The binder covers a surface of a bacterial DUF2442 domain-containing protein where short helices meet a strand and several loops, mixing nonpolar side chains with acids and histidines. The binder is a nanobody, numbered sequentially along its chain rather than by an antibody scheme.

Target: MFYPIAVKALPSYKLHIEYSDGVIGKLDVSHLVGKGVFAFWNDYHNFEKVYISHNRAIAWSDEIDICPDAAYMEITGKTPHEVFPTLRKELVHA

Starting nanobody: EVQLVESGGGLVQPGGSLRLSCTASGMTSGIFTMGWYRQAPGNQRELAATITIFGRLDYADSVKGRFTISRDKNTVYLQMNSLKPEDTAVYYCHLFRIGRSIGPAEYWGQGTQVTVSS

Modelled complex:
């Protein structure tokens, strides 16, 4: 099981993230800037306030976060099957 | 429910080109990737190309420089150039979805046959 344990903002809307299994990497979230709740990041000081929430989310508030599992996939380059070995296969029904 | 409809497969000579498309319907919430896996006879299904959740393009080494993935909203395209007999496979559209309140889920199209042969 992996979960984020540390995060900090870097220049150019990048995040430095460390996970419980020793994975460390940078995540580029610039494509989200200005979209929906991420308009909050238009002030860069707001982006810099990222933290790991008590629920282990990568968050800026109770309402603004990114999925840590999606971030893990991006950082590692692993496929969904490599990250979620018990990924439920979609049932094929007529 | 999420459904994926592929098109664009067929028979082509070596060196030829094909363009696959896949449209997702029934999308509600969450963030998702779209991409293409392929399965040749006797092999396991393998990733060919995907656009990741954060917009990065990811290709299998065997197709880099020849295949180009692109996306317009809920439609993903795979432009396949300089096709080789080794590219012969069933190509499956793949969608992976995850979200704050949604566990990871994946969806597959029915597959479209690509045959590269003289």
């Amino acid at each position: 099981m992996f979960y984020p344990i540390a995060v900090k903002a870097l220049p150019s809307y990048k995040l430095h993230i460390e996970y419980s299994d020793g994975v460390i990497g940078k995540l580029d979230v610039s494509h989200l800037v200005g979209k929906g709740v991420f308009a909050f990041w238009n002030d860069y000081h707001n982006f810099e306030k990222v933290y790991i929430s008590h629920n282990r989310a990568i968050a800026w508030s109770d309402e603004i976060d990114i999925c840590p599992d999606a971030a893990y996939m991006e950082i590692t380059g692993k496929t969904p099957h490599e990250v979620f070995p018990t990924l439920r296969k979609e049932l094929v029904h007529a | 429910e999420v459904q994926l409809v592929e098109s664009g497969g067929g028979l082509v000579q070596p060196g030829g080109s094909l363009r696959l498309s896949c449209t997702a319907s029934g999308m509600t919430s969450g963030i998702f990737t779209m991409g293409w896996y392929r399965q040749a006879p006797g092999n396991q299904r393998e990733l060919a190309a995907t656009i990741t959740i954060f917009g990065r393009l990811d290709y299998a080494d065997s197709v880099k420089g020849r295949f180009t993935i692109s996306r317009d909203k809920n439609t993903v395209y795979l432009q396949m150039n300089s096709l080789k007999p080794e590219d012969t496979a069933v190509y499956y559209c793949h969608l992976f979805r995850i979200g704050r309140s949604i566990g990871p889920a994946e969806y597959w199209g029915q597959g479209t046959q690509v045959t590269v042969s003289s």

All structures and outcomes here come from computation, not experiment. Changed residues are the binder's, and the residues they touch are the target's. Each variant is made from the running best, initially the starting nanobody.

Problem. In CDR2, F54 lies against L27, V29, H31, A70, A71 and E74 and hydrogen-bonds to H31 through its backbone, while D58 grazes G77. Is the F54P/D58E variant predicted to be a poorer binder than the running best?

Solution. Yes, much poorer, with no reliable pose. Proline has neither an aromatic ring nor a backbone NH, so it probably cannot serve this largely nonpolar patch, though D58E may contribute.

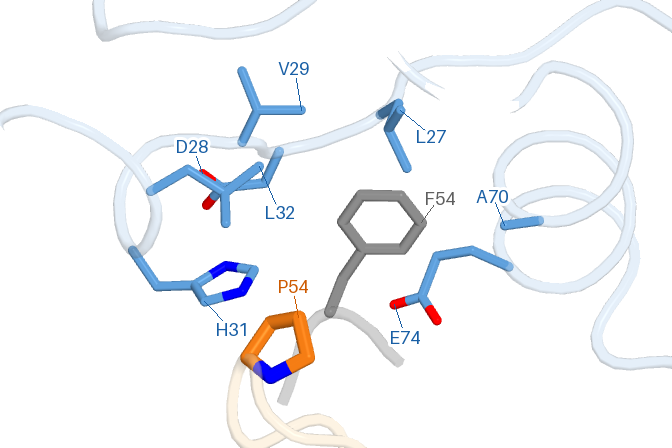
F54P overlaid on the earlier pose near L27, V29 and H31, with the old side chain gray, the new one orange and target residues blue. Each close-up shows one of several predicted models, with close polar atoms joined by dashes; a bond that most other predictions lack is treated as absent in the text.

Problem. R56 in CDR2 forms a salt bridge with E74, and E106 in CDR3 hydrogen-bonds to H81 and rests on H81 and L87. How does R56N/E106G look for predicted binding?

Solution. Very poor, and the binder cannot be placed with confidence. Asparagine has no charge to offer E74 and glycine no side chain for H81; either loss could be responsible.

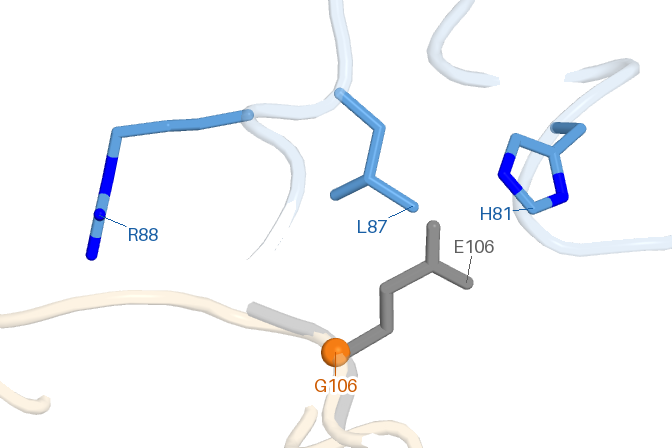
E106G overlaid on the earlier pose, with H81, L87 and R88.

Problem. F54 covers the patch around V29 and A70, while in CDR3 A105 brushes L87 and Y107 leans on E90. Does F54A/A105G/Y107F strengthen or weaken the modelled complex?

Solution. It weakens it, leaving the pose uncertain. Shrinking F54 to a methyl group probably removes the most packing, but the changes are not separated.

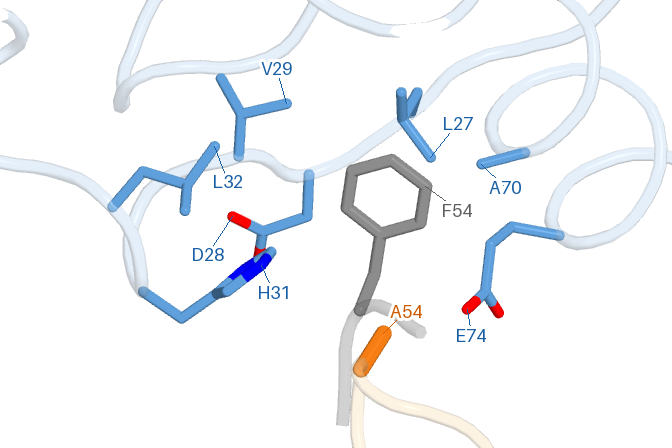
F54A beside L27, V29, H31 and A70.

Problem. F96 in CDR3 sits on a different nonpolar patch from F54, made of M73, P80, F84 and L87. Does F54Y/F96E leave predicted binding unchanged?

Solution. No, it falls sharply, and no dependable pose emerges. Burying a carboxylate among these side chains is probably costly, as may be a hydroxyl at position 54.

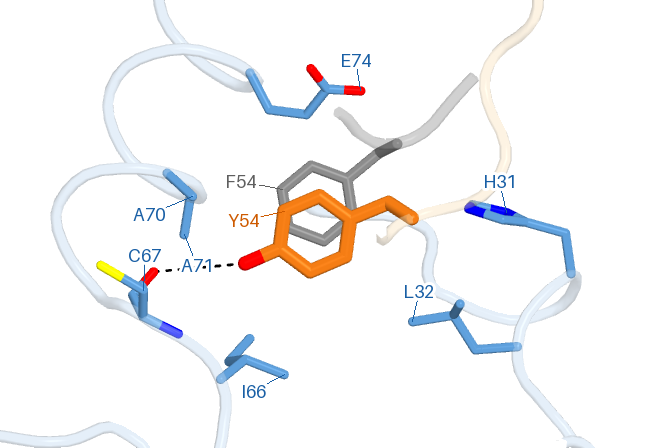
F54Y with H31, L32, I66, A70 and E74.

Problem. R56 pairs with E74, and R100 in CDR3 packs against D65 and pairs with its charge. Is binding expected to be tighter or looser after R56G/R100S?

Solution. Far looser, with no trustworthy placement. Neither replacement can form a salt bridge, which suggests that positive charge facing the target's acids matters at one or both sites.

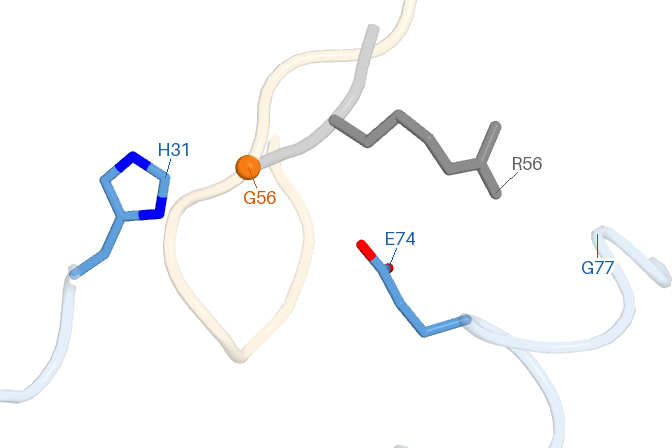
R56G with H31, E74 and G77.

Problem. I31 in CDR1 just reaches A70, T52 in CDR2 hydrogen-bonds to E74, and E106 to H81. Is the I31S/T52V/E106D variant a poorer binder in the model?

Solution. Yes, poorer, and its pose is unresolved. Valine keeps threonine's shape without the hydroxyl, and aspartate keeps glutamate's charge with less reach, so either hydrogen bond may be the casualty.

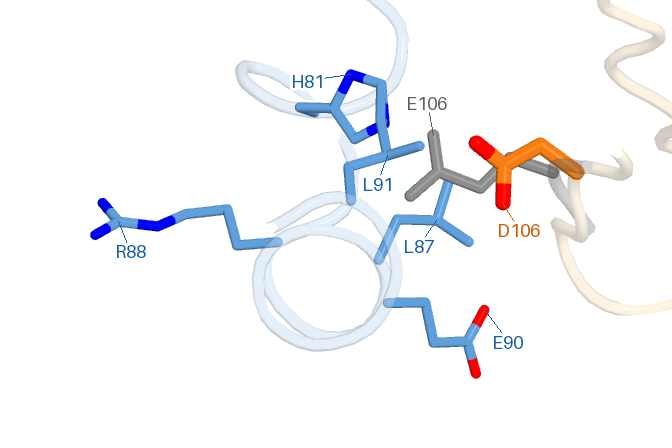
E106D with H81, L87 and E90.

Problem. F32 in CDR1 has no consistent target contact, and I98 in CDR3 presses on C67 and F84. How does F32Y/I98A look for predicted binding?

Solution. Very promising: it improves greatly, and this variant becomes the running best. In a shifted pose, Y32 packs against A70 and M73 and hydrogen-bonds to the side chain and backbone of E74. A98 only skims C67, A70 and M73, R100 gains P68, and I53 leaves A70. The smaller residue at 98 may let the tyrosine settle against the helix, but the credit belongs to the pair.

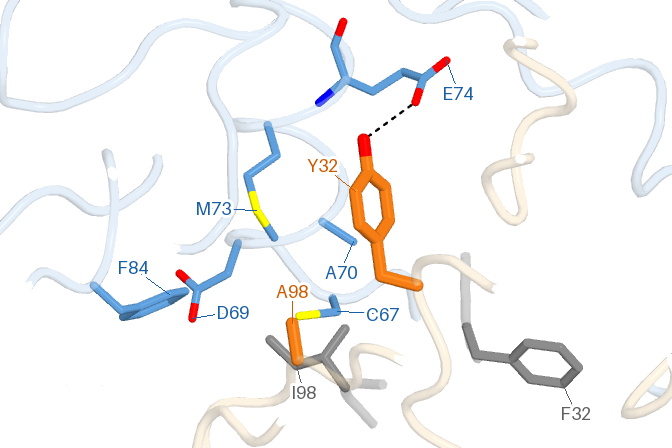
I98A and F32Y with C67, A70, M73, E74 and F84.

Problem. T52 bonds to and packs against E74, F96 covers the patch around P80, and A98 skims C67, A70 and M73. Does T52I/F96Y/A98G strengthen or weaken the predicted complex?

Solution. It weakens it severely, and no pose is credible. Plausibly a hydroxyl is removed where E74 uses it and added where the surface is nonpolar; glycine may also loosen CDR3.

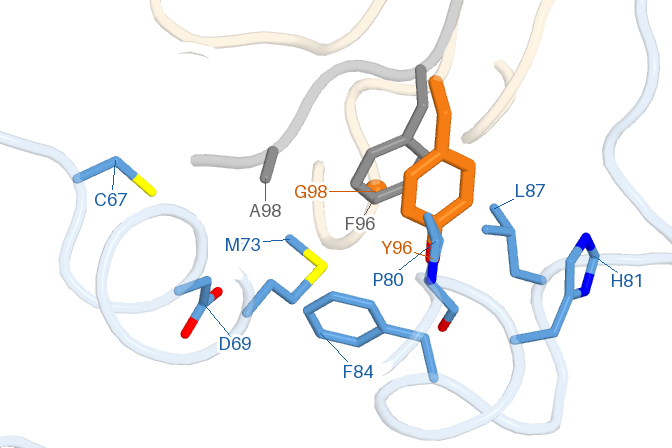
F96Y and A98G overlaid on the earlier pose, with C67, M73, P80 and F84.

Problem. T33 in CDR1, D58 in CDR2 and S101 in CDR3 make no lasting contact with the target. Does T33L/D58N/S101R leave computed binding unchanged?

Solution. No, it goes up, and all three changes are carried forward. The new residues also stay off the target, and R100 loses its packing on P68, so contacts do not explain the gain. A more positive binder might suit the nearby acids.

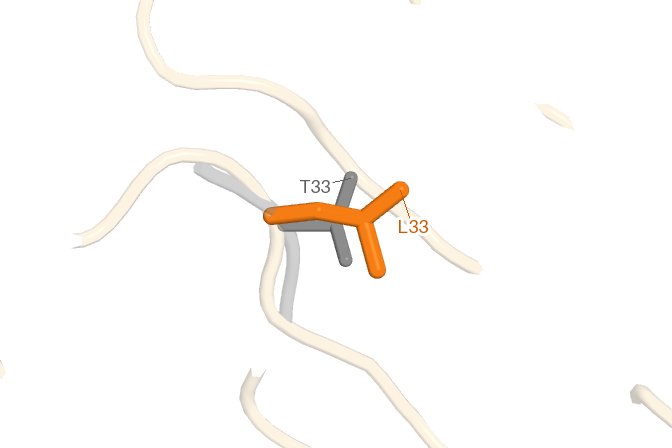
T33L, with no target residue close enough to draw.

Problem. Y32 and R56 both engage E74, and P104 in CDR3 rests on F84. Is predicted binding tighter or looser after Y32H/R56L/P104W?

Solution. Much looser, without a settled pose. Histidine is shorter than tyrosine and leucine is uncharged, so E74 probably loses partners, while tryptophan may crowd F84.

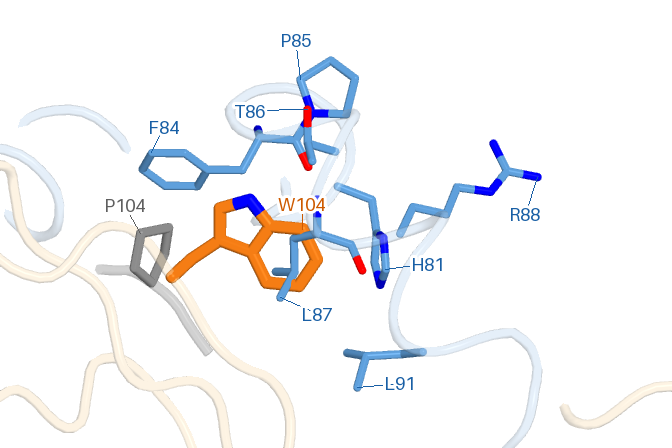
P104W overlaid on the earlier pose, with F84, P85 and L87.

Problem. Y32 and T52 hydrogen-bond to E74, and F96 packs on M73, P80, F84 and L87. Is the Y32F/T52K/F96R variant expected to be a poorer binder?

Solution. Yes, by a wide margin, and it cannot be positioned reliably. The hydroxyls facing E74 are gone and a charge meets the nonpolar patch, any of which could explain the loss.

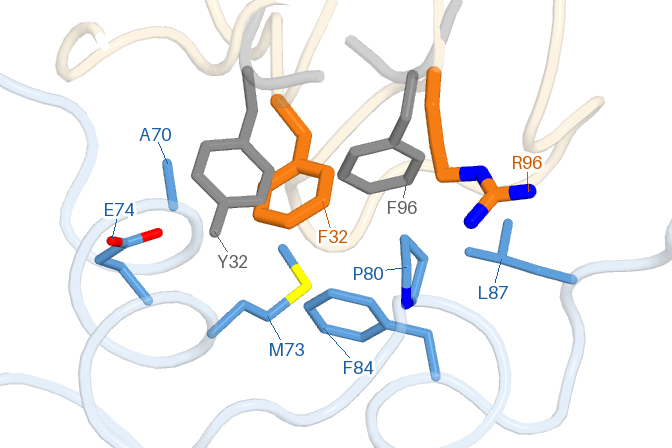
F96R and Y32F with A70, M73, E74, P80 and F84.

Problem. F96 spans M73, P80, F84 and L87, while G99 in CDR3 grazes C67. How does F96P/G99R look for modelled binding?

Solution. Very poor; it deteriorates greatly. The binder takes a different pose, in which P96 keeps only F84 and R99 brushes A57 and C67. Proline is nonpolar but seems too small for this patch, and it may also reshape the loop.

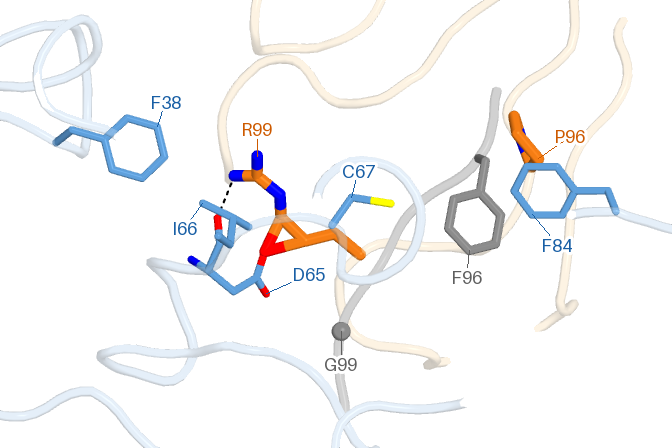
F96P and G99R with I66, C67 and F84, the old binder overlaid on the new pose.

Problem. I53 in CDR2 lightly touches H31 and L32, A98 skims C67, D69, A70 and M73, and E106 bonds to H81 and rests on L87. Does I53Y/A98W/E106L strengthen or weaken the computed complex?

Solution. It weakens it greatly. Y53 packs on L32, W98 on C67, D69 and F84, and L106 on E90, but the bond from 106 to H81 is gone. The added packing apparently does not compensate, and bulk at 98 may itself interfere.

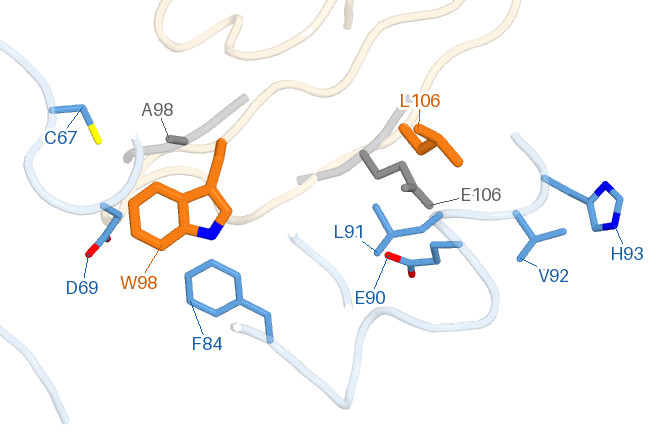
E106L and A98W with C67, D69, F84 and E90.

Problem. Y32 packs along the helix and bonds to E74, L33 stays off the target, and A98 skims the surface near C67. Does Y32F/L33T/A98I, which restores three starting residues, leave predicted binding unchanged?

Solution. No, it drops steeply and the pose shifts. F32 still packs on A70, M73 and E74 but cannot hydrogen-bond, T33 grazes P80, and I98 presses on C67, D69 and F84. R56 trades its salt bridge for a bond to the E74 backbone and packing on G77, while Y37 reaches H81. R100 loses its salt bridge to D69 and its bond to the F2 backbone. Ring packing alone seems insufficient at 32, though the other reversals may share the blame.

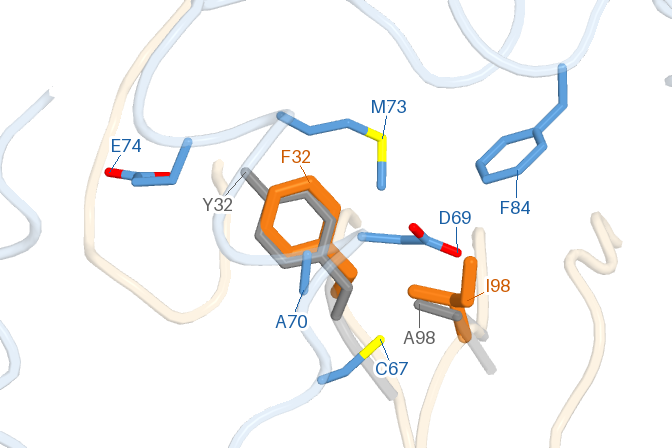
Y32F and A98I with C67, D69, A70, M73 and E74.

Problem. I53 lies at the edge of H31 and L32, and G99 at the edge of C67. Is binding predicted to be tighter or looser after I53V/G99H?

Solution. Neither, really, so the running best stays. V53 and H99 keep the same faint contacts, and A98 packs on A70. R100 loses its links to F2 and D69, which suggests that they are dispensable or offset here.

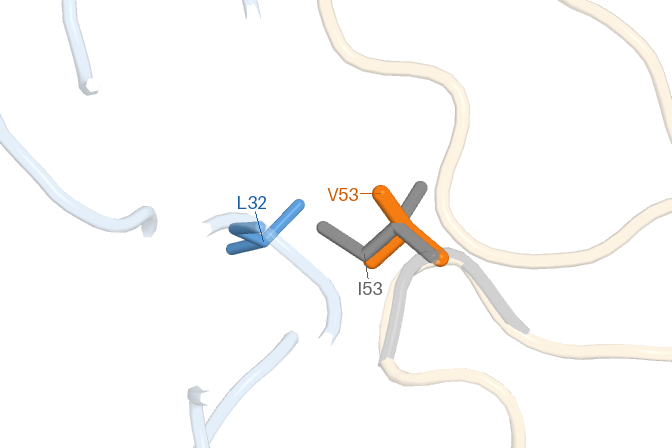
I53V beside L32.

Problem. F54 now nestles among L27, V29, L32, I66, A70, A71 and E74, G99 grazes C67, and R100 engages D69 and the F2 backbone. Is the F54Y/G99A/R100F variant predicted to be a poorer binder?

Solution. Yes, poorer. Y54 packs only on L27, H31 and E74, A99 still grazes C67, and F100 moves to N55, A57 and P68. L33 gains P80, and Y37 packs on and bonds to H81. The hydroxyl may keep the ring at 54 from seating fully, although the lost arginine could matter too.

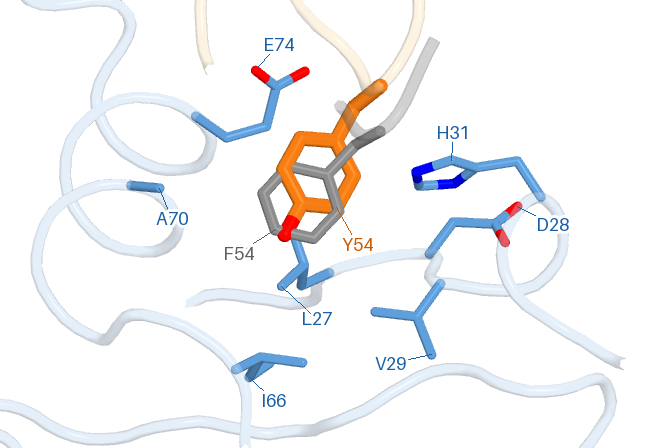
F54Y with L27, V29, H31, I66 and E74.

Problem. Y32 bonds to E74, F54 fills the nonpolar patch beside it, and G55 in CDR2 just reaches H31. How does Y32L/F54E/G55I look for predicted binding?

Solution. Very poor, with no convincing pose. Leucine cannot bond to E74, glutamate would put an acid near it in nonpolar surroundings, and isoleucine may strain the loop.

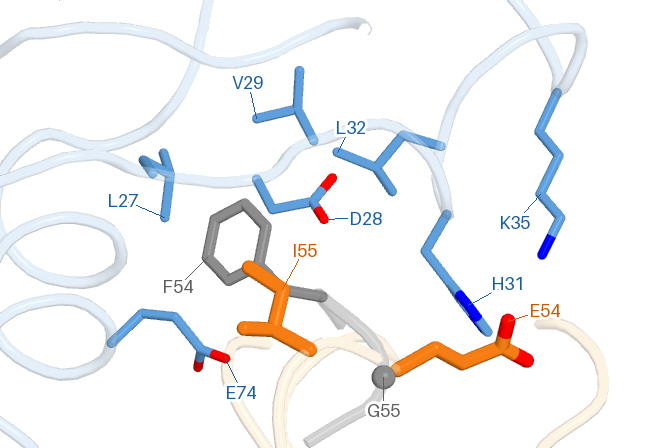
F54E and G55I overlaid on the earlier pose, with V29, H31, L32 and E74.

Problem. T52 hydrogen-bonds to E74, and R100 holds D69 and the F2 backbone. Does T52H/R100V strengthen or weaken the modelled complex?

Solution. It weakens it greatly. H52 hardly reaches E74, Y32 stops packing on that residue, and V100 rests on A57. Since R100 lost its links without penalty in I53V/G99H, disruption around E74 is the likelier cause.

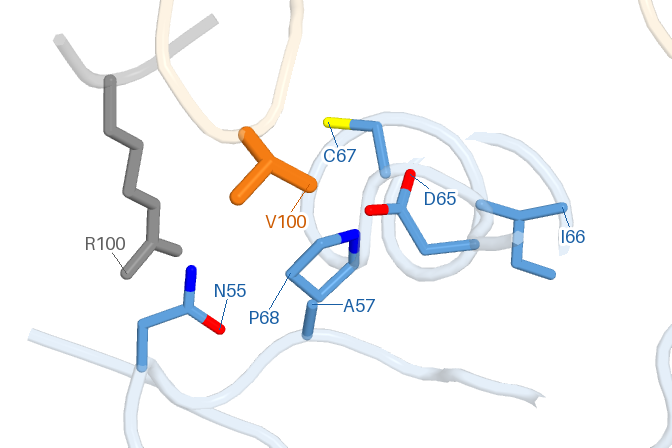
R100V with N55, A57, C67 and P68, the old binder overlaid on the new pose.

The best design overall carries F32Y/T33L/D58N/I98A/S101R. It is predicted to bind far better than the starting nanobody, with a confidently modelled interface.

Final nanobody: EVQLVESGGGLVQPGGSLRLSCTASGMTSGIYLMGWYRQAPGNQRELAATITIFGRLNYADSVKGRFTISRDKNTVYLQMNSLKPEDTAVYYCHLFRAGRRIGPAEYWGQGTQVTVSS

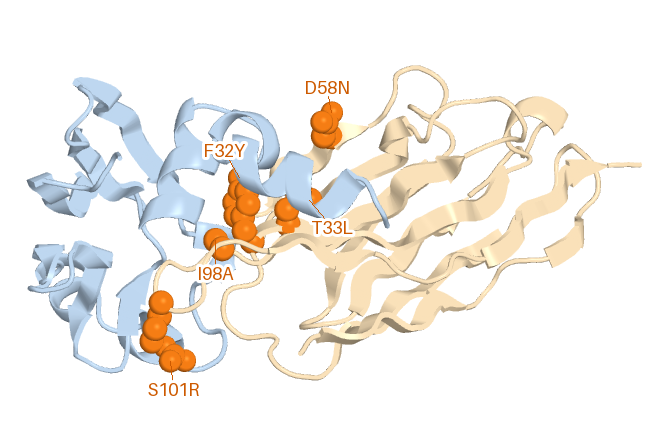
The final complex, with the target pale blue, the binder pale orange and side chains that differ from the start as orange spheres.

The predictions favor a binder that surrounds the target's E74 with polar partners: tyrosine at 32, threonine at 52 and arginine at 56. They favor phenylalanine at 54 for the patch around L27, V29 and A70, and at 96 for M73, P80, F84 and L87. Alanine at 98, glutamate at 106 facing H81 and proline at 104 against F84 complete the preferred surface. Arginine at 100 suits D69, though its salt bridge appears less essential, and peripheral positions 53 and 99 tolerate valine and histidine.

The predictions argue against removing E74's partners, putting charges, hydroxyls or small residues at 54 and 96, adding bulk at 98, and shortening or neutralizing 106. Because every variant combines changes, these preferences are inferences from recurring patterns.